Interviewer: The target is a response regulator from Rhodoblastus.

Target sequence: MTDRTPACLTRLLVVDDDLIQRRLVAKIAAQVNHQVTEADSVAAAEAVLARAAQTGAPIDCVTVDLGLGDGLGADVLHLIADHCPQAQVLLVTGASGRPLQDTLQVARETRLEIHDVFIKPVDLVALRASLWRAREVLWAKRDAP

Starting binder: PSAEAVRQTLAAMRSLDEELEQLLERHAHGPPPIPERLRERIRYFRRIIRRFLRRHPRYLRRQ

Predicted complex (target, then binder):
């Protein structure tokens, strides 16, 4: 029987400049066994993504709010492509339309995998289920026979 | 959604409400104080969270 180590948490970054939403998403992600780091800006996200890649433990999953105060969520997608291109990406947006379409175009051009998209106000139960499924996908990649 | 998934989500919301209460109490007068605009947003969202939790009491009382 293969020994299943319980401690292999998936590394998740929450990028959102709204304190309340960011903390809530982080708490839900932790409930489903992600190891959570938070960033409240594009610049903070860059620091986290680059550091994780440099230490050989790149981020596995990123939730990105598209309306960031110091830039656009699409800017975060370019950072993901540079530092952890295999990461699962969940998008959170206040509006459908041009900003979402532009961000999805960036994801296609950078060949990032968009795991899910949420329109605000976010259905937290659906978000929890989506984060759980993202963890399953990441575990399946690690445990492939 | 399963009742357990809903219960866990509501527990996260309750945990956030408690965290926000502590944040307001700890930093109301300490340096640097939380900006008034952010304090007002926190109070507003706490009211929304607490109203939502009151509408789902059966999930909150299962300990």

Designer: All structures and binding effects here are model predictions, and experiments might show something different.

Interviewer: The first step is E36R, in the binder's second helix, where E36 has no steady contact with the target. Is the result a better or a worse binder?

Designer: A better one, by prediction, so it becomes the parent sequence. R36 makes no steady contact either, which leaves the gain from reversing this charge unexplained.

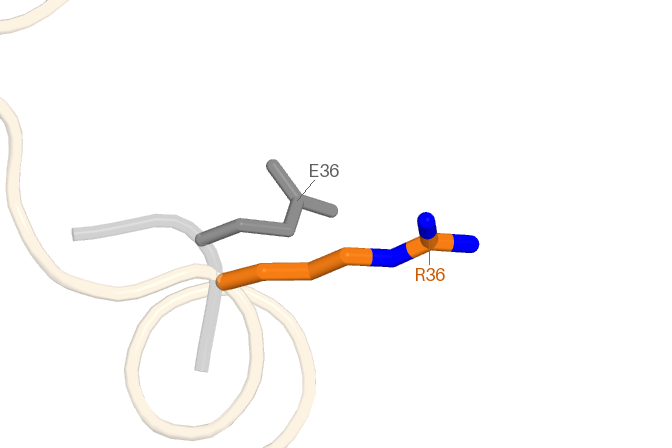
E36R, with no target residue near enough to draw; close-ups show old side chains in gray, new ones in orange and target residues in blue. Each close-up shows one of several predicted models, with close polar atoms joined by dashes; only those that persist from model to model count as bonds in the text.

Interviewer: A11, in the first helix, only grazes the target's Q31. Does A11S favour binding or disfavour it?

Designer: Neither, the predictions suggest. Serine grazes Q31 too, and its hydroxyl finds no hydrogen bond with the target. The parent sequence stays.

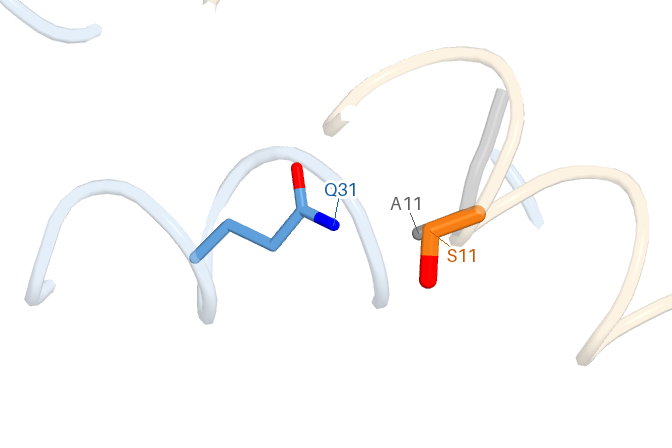
A11S beside the target's Q31.

Interviewer: Binder Q8 packs against the target's R128 and has a backbone hydrogen bond with Q31. What's the likely effect of Q8V?

Designer: Likely a large loss, with no reliable bound pose. Valine branches right beside the backbone, which suits helices poorly and may disturb this stretch.

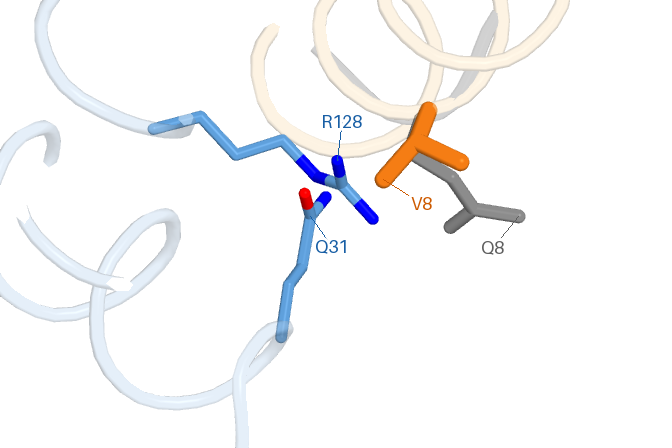
Q8V with the target's Q31 and R128.

Interviewer: Binder L20 rests on the target's I20, and binder L38 brushes its L19. Is L20I+L38I better or worse?

Designer: Much worse in the prediction, and the binder cannot be placed with confidence. Both changes bring early branching into a helix, which might upset packing, but I can't separate their effects.

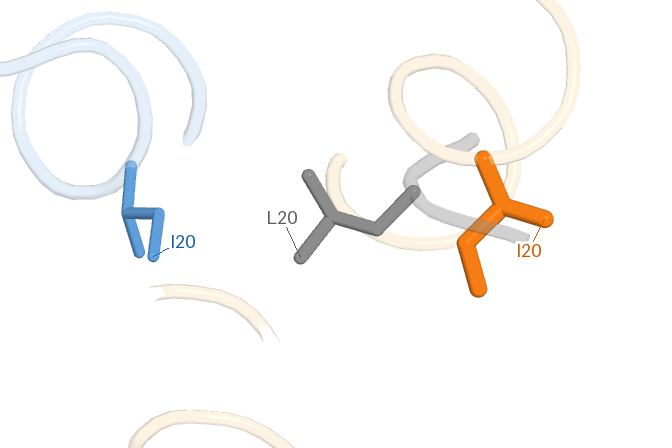
L20I, overlaid on the earlier pose, with the target's I20.

Interviewer: Binder A12 lightly touches the target's L24, K27, I28 and Q31. Does A12G help or hurt?

Designer: It is predicted to hurt badly, leaving no dependable pose. Glycine removes a methyl group from among those residues and makes the helix more flexible, so light contacts may understate alanine's role.

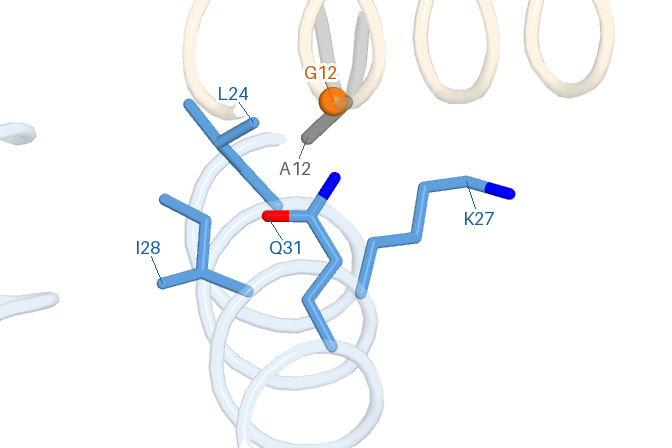
A12G, overlaid on the earlier pose, with the target's L24, K27, I28 and Q31.

Interviewer: Binder L16 lies against the target's L24 and K27, while binder R41 forms a salt bridge with D18 and packs on I20. What should we expect from L16R+R41K?

Designer: A large predicted loss, with no convincing pose. Arginine at 16 would bring positive charge into a greasy patch beside the target's R23 and K27. That is a plausible cause, though the shorter lysine at 41 could contribute.

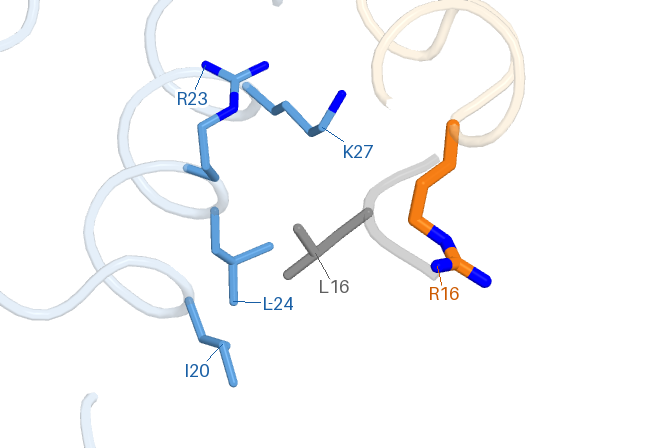
L16R, overlaid on the earlier pose, with the target's I20, R23, L24 and K27.

Interviewer: Does L16Y, replacing that same leucine, make a better or a worse binder?

Designer: A worse one, as modelled. Tyrosine packs on the target's R23, L24 and K27 and hydrogen-bonds to the backbone of I20, but the pose shifts. Binder T9 trades L124 for R128, while P1 loses V125 and Q8 loses R128. The ring probably needs more room than the original arrangement offers, so leucine stays.

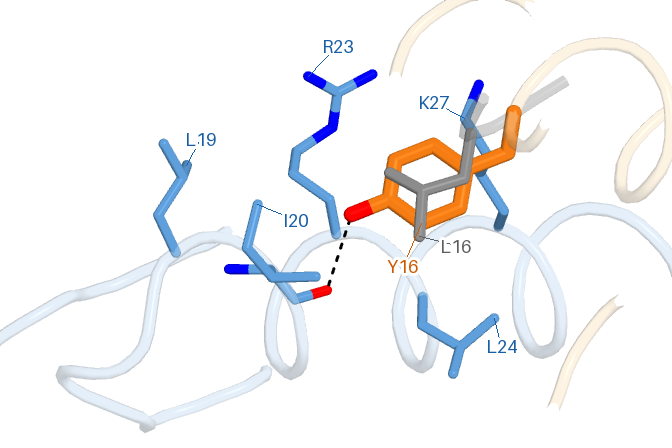
L16Y with the target's L19, I20, R23, L24 and K27.

Interviewer: L53, in the binder's second helix, has no lasting target contact. Does L53K favour binding or disfavour it?

Designer: It strongly favours predicted binding and joins E36R in the parent sequence. K53 has no steady contact itself, but binder Q8 adds a hydrogen bond to the target's Q31, L16 reaches I20, and F52 packs on V125. Perhaps a polar residue here helps the helices settle differently; the effect appears indirect.

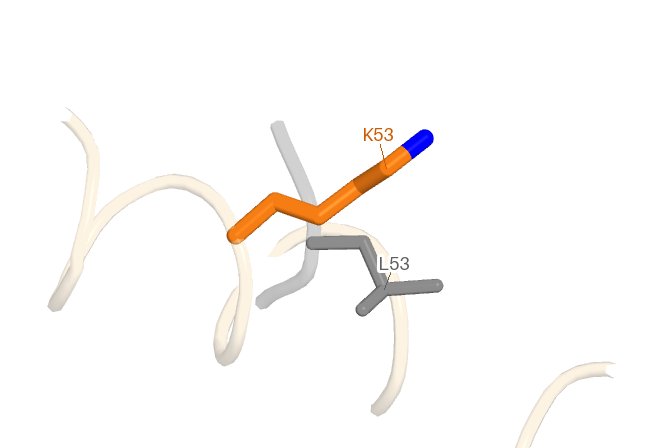
L53K, with the old binder overlaid on the new pose and no target residue near enough to draw.

Interviewer: Binder Q8 now bonds to the target's Q31 through both backbone and side chain, and still lies against R128. What's the likely effect of Q8L?

Designer: Likely no real change, so Q8 stays. Leucine keeps the backbone bond and the R128 packing, suggesting the side-chain bond is dispensable. Its helix-friendly shape may explain why it fares better than valine did in the earlier parent sequence.

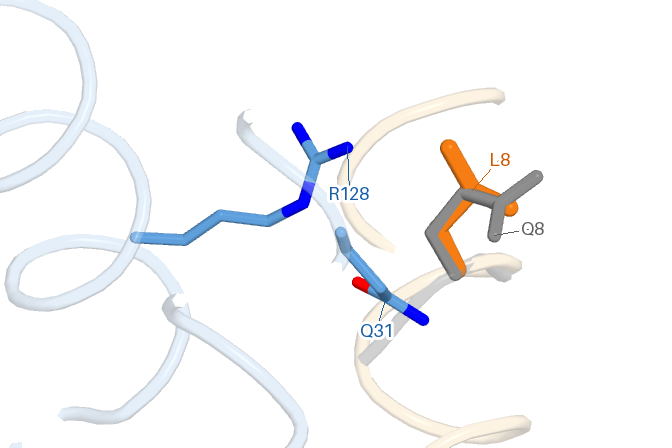
Q8L with the target's Q31 and R128.

Interviewer: Binder F45 packs on the target's I20, and H56, in the loop after the second helix, has no steady partner. Is F45N+H56Y better or worse?

Designer: Better, by prediction, and both changes carry forward. N45 still meets I20, while Y56 hydrogen-bonds to the target's D123 and packs on V125. Binder V6 also gains V125, M13 gains L124, and R41 gains L19. In exchange, R41 loses its D18 salt bridge, Q8 its side-chain bond, and L20 its contact with I20. Tyrosine's ring and hydroxyl seem well suited to a valine and an aspartate, but neither change is tested alone.

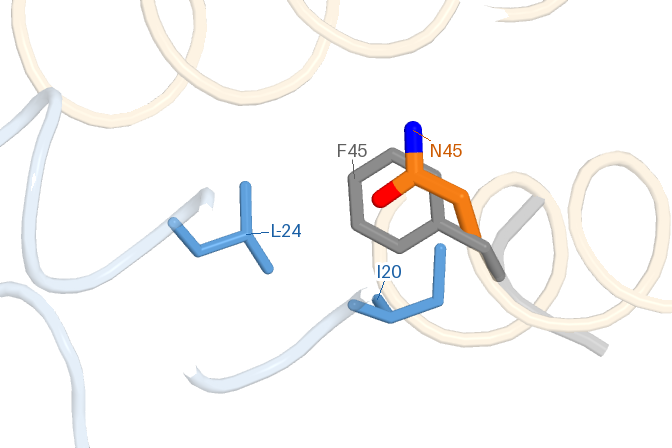
F45N with the target's I20 and L24.

Interviewer: Binder E19 forms salt bridges with the target's R23 and K27, and Y56 holds D123 and V125. Does E19D+Y56E help or hurt?

Designer: It hurts predicted binding severely, and no trustworthy pose remains. Aspartate may be too short to bridge both basic residues, while glutamate at 56 removes the ring and could repel D123. Either or both could be responsible.

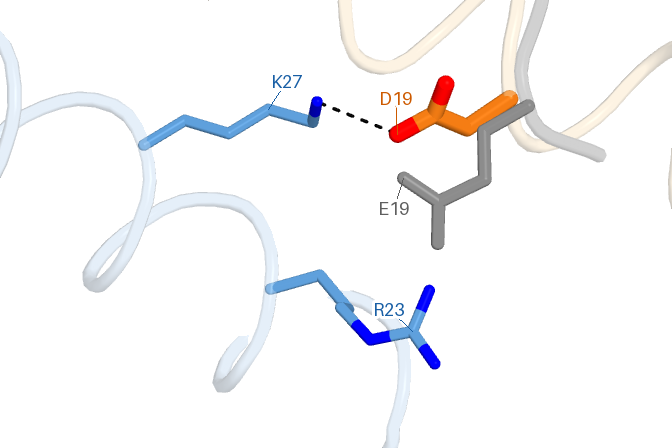
E19D with the target's R23 and K27.

Interviewer: Binder S15 hydrogen-bonds to and packs on the target's K27, and R41 lies across L19 and I20. What's the likely effect of S15D+R41L?

Designer: Likely little difference, and neither is kept. D15 only skims K27, while L41 preserves both packing contacts. Binder A12 also settles against K27, and R51 against P121. Position 41 may now serve mainly as a nonpolar surface.

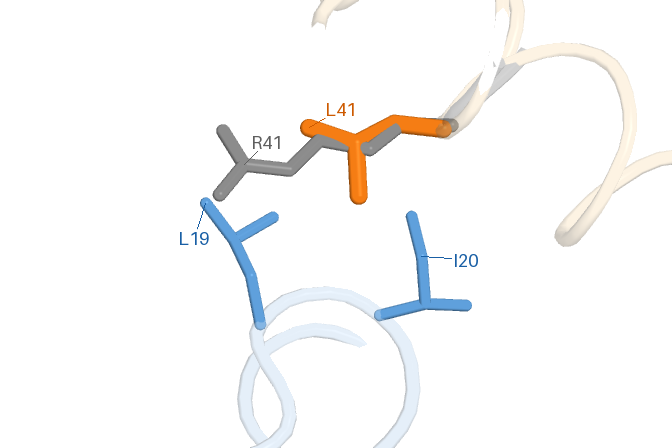
R41L with the target's L19 and I20.

Interviewer: Binder Y44 rests against the target's D18 and I20. Does Y44T give a better or a worse binder?

Designer: Neither; it stays comparable in the prediction. Threonine keeps I20 and lets go of D18, so the ring's extra reach seems to add little. The parent sequence keeps Y44.

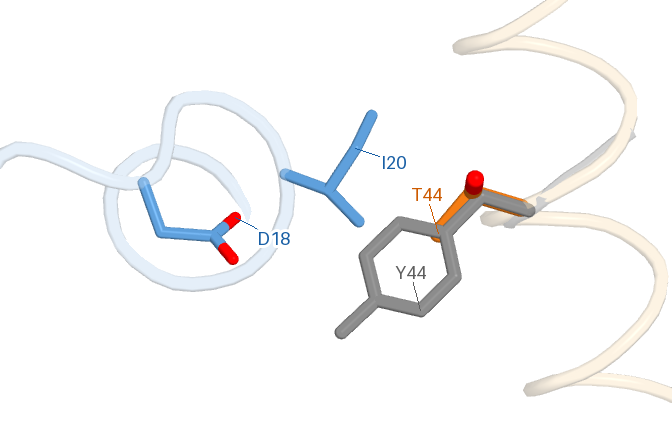
Y44T with the target's D18 and I20.

Interviewer: L23, in the binder's first helix, makes no steady target contact. Does L23A favour binding or disfavour it?

Designer: Neither, as computed, and it isn't adopted. Alanine likewise has no steady partner, and although binder V6 slips off the target's V125, that contact appears expendable.

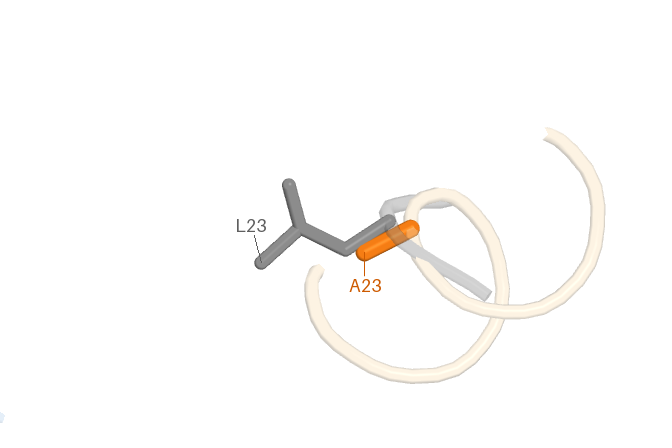
L23A, with no target residue near enough to draw.

Interviewer: Binder E25 also lacks a steady partner, while Y44 touches the target's D18 and I20. What do you expect from E25R+Y44T?

Designer: No real predicted change, so the parent sequence stands. R25 finds no partner, and T44 again keeps only I20. Unlike E36R, this charge reversal brings no evident gain, so added positive charge is no general recipe.

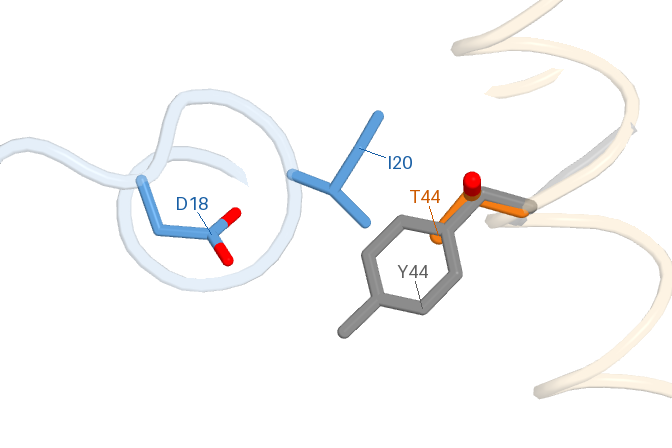
Y44T with the target's D18 and I20.

Interviewer: Binder Q8 retains its backbone bond with the target's Q31. Is Q8R better or worse?

Designer: Worse, the model says. The backbone bond survives and arginine packs on the target's R128, but this puts two positive charges close together, and repulsion is the likely cost. Binder V6 also loses V125.

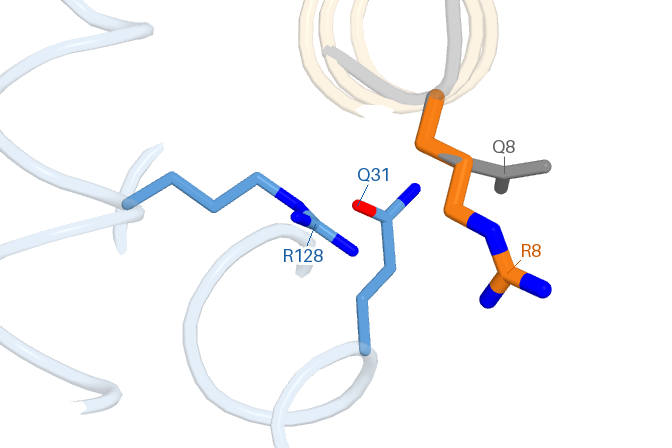
Q8R with the target's Q31 and R128.

Interviewer: Binder A12 sits lightly against the target's L24, K27, I28 and Q31, and R41 covers L19 and I20. Does A12E+R41I help or hurt?

Designer: It is expected to hurt greatly, with no credible pose. Glutamate may crowd the space alanine occupies, and isoleucine may fit poorly at 41. This pair alone can't tell us which matters.

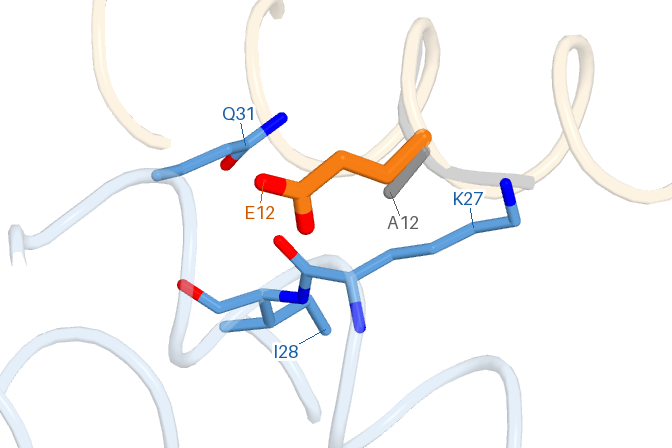
A12E, overlaid on the earlier pose, with the target's K27, I28 and Q31.

Interviewer: What's the likely effect of S15D alone, replacing the serine that hydrogen-bonds to the target's K27?

Designer: Likely no real change, so serine stays. Aspartate packs against K27 but forms neither that hydrogen bond nor a salt bridge. A nearby opposite charge doesn't guarantee a gain.

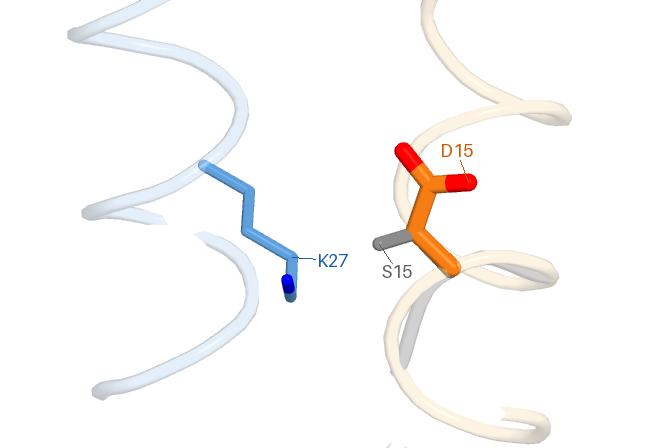
S15D with the target's K27.

Interviewer: And does R41I alone, where arginine packs on the target's L19 and I20, make a better or a worse binder?

Designer: A far worse one, by prediction. Isoleucine keeps I20 but loses L19, and binder I48 comes off the target's L24. Since leucine is tolerated alongside S15D, the trouble is probably isoleucine's early branching more than the lost charge. This change could also account for the A12E+R41I result, leaving A12E's own effect unknown.

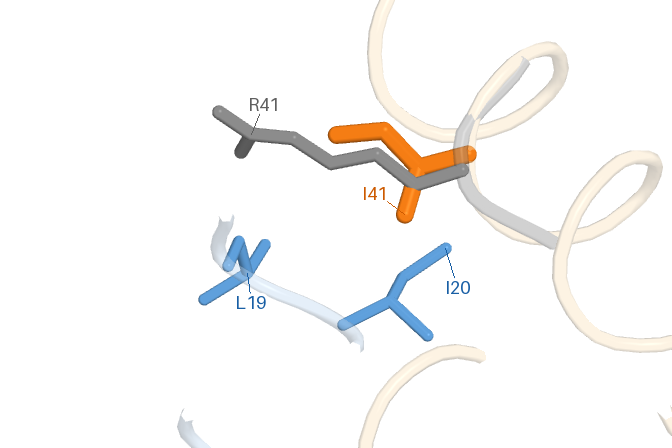
R41I with the target's L19 and I20.

Interviewer: Which design is best overall?

Designer: The one carrying E36R+F45N+L53K+H56Y. It has a confidently modelled interface and is predicted to bind far better than the start.

Final binder: PSAEAVRQTLAAMRSLDEELEQLLERHAHGPPPIPRRLRERIRYNRRIIRRFKRRYPRYLRRQ

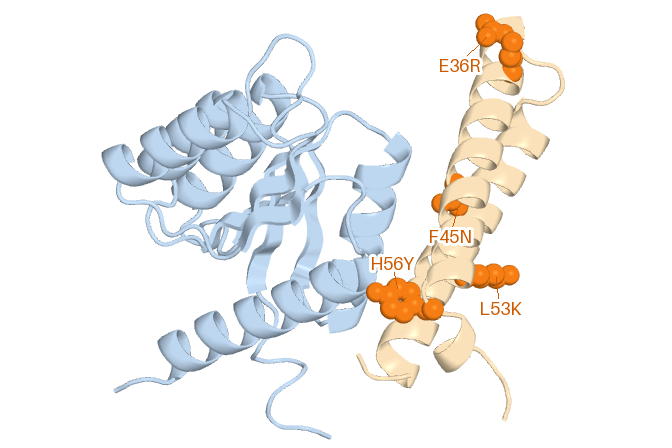
The final complex, with the target pale blue, the binder pale orange and side chains that differ from the start as orange spheres.

Interviewer: So what does this target want from a binder?

Designer: The predictions favour nonpolar packing bordered by polar partners. On the binder's first helix, that means alanine at 12, leucine at 16 against the target's I20, R23, L24 and K27, and glutamate at 19 bridging R23 and K27. T9 and M13 cover the target's L124, and position 8 takes glutamine or leucine.

On the second helix, position 41 suits arginine or apparently leucine, reaching both L19 and I20 of the target. Binder I48 covers L24, F52 and Y56 meet V125, and R55 and Y56 engage D123. Away from the contacts, R36 and especially K53 are favoured, while positions 11, 15, 23, 25 and 44 tolerate the changes tried.

The predictions argue against valine or arginine at 8, glycine at 12, tyrosine and probably arginine at 16, and isoleucine at 41. They also disfavour L20I+L38I and E19D+Y56E, though only as pairs.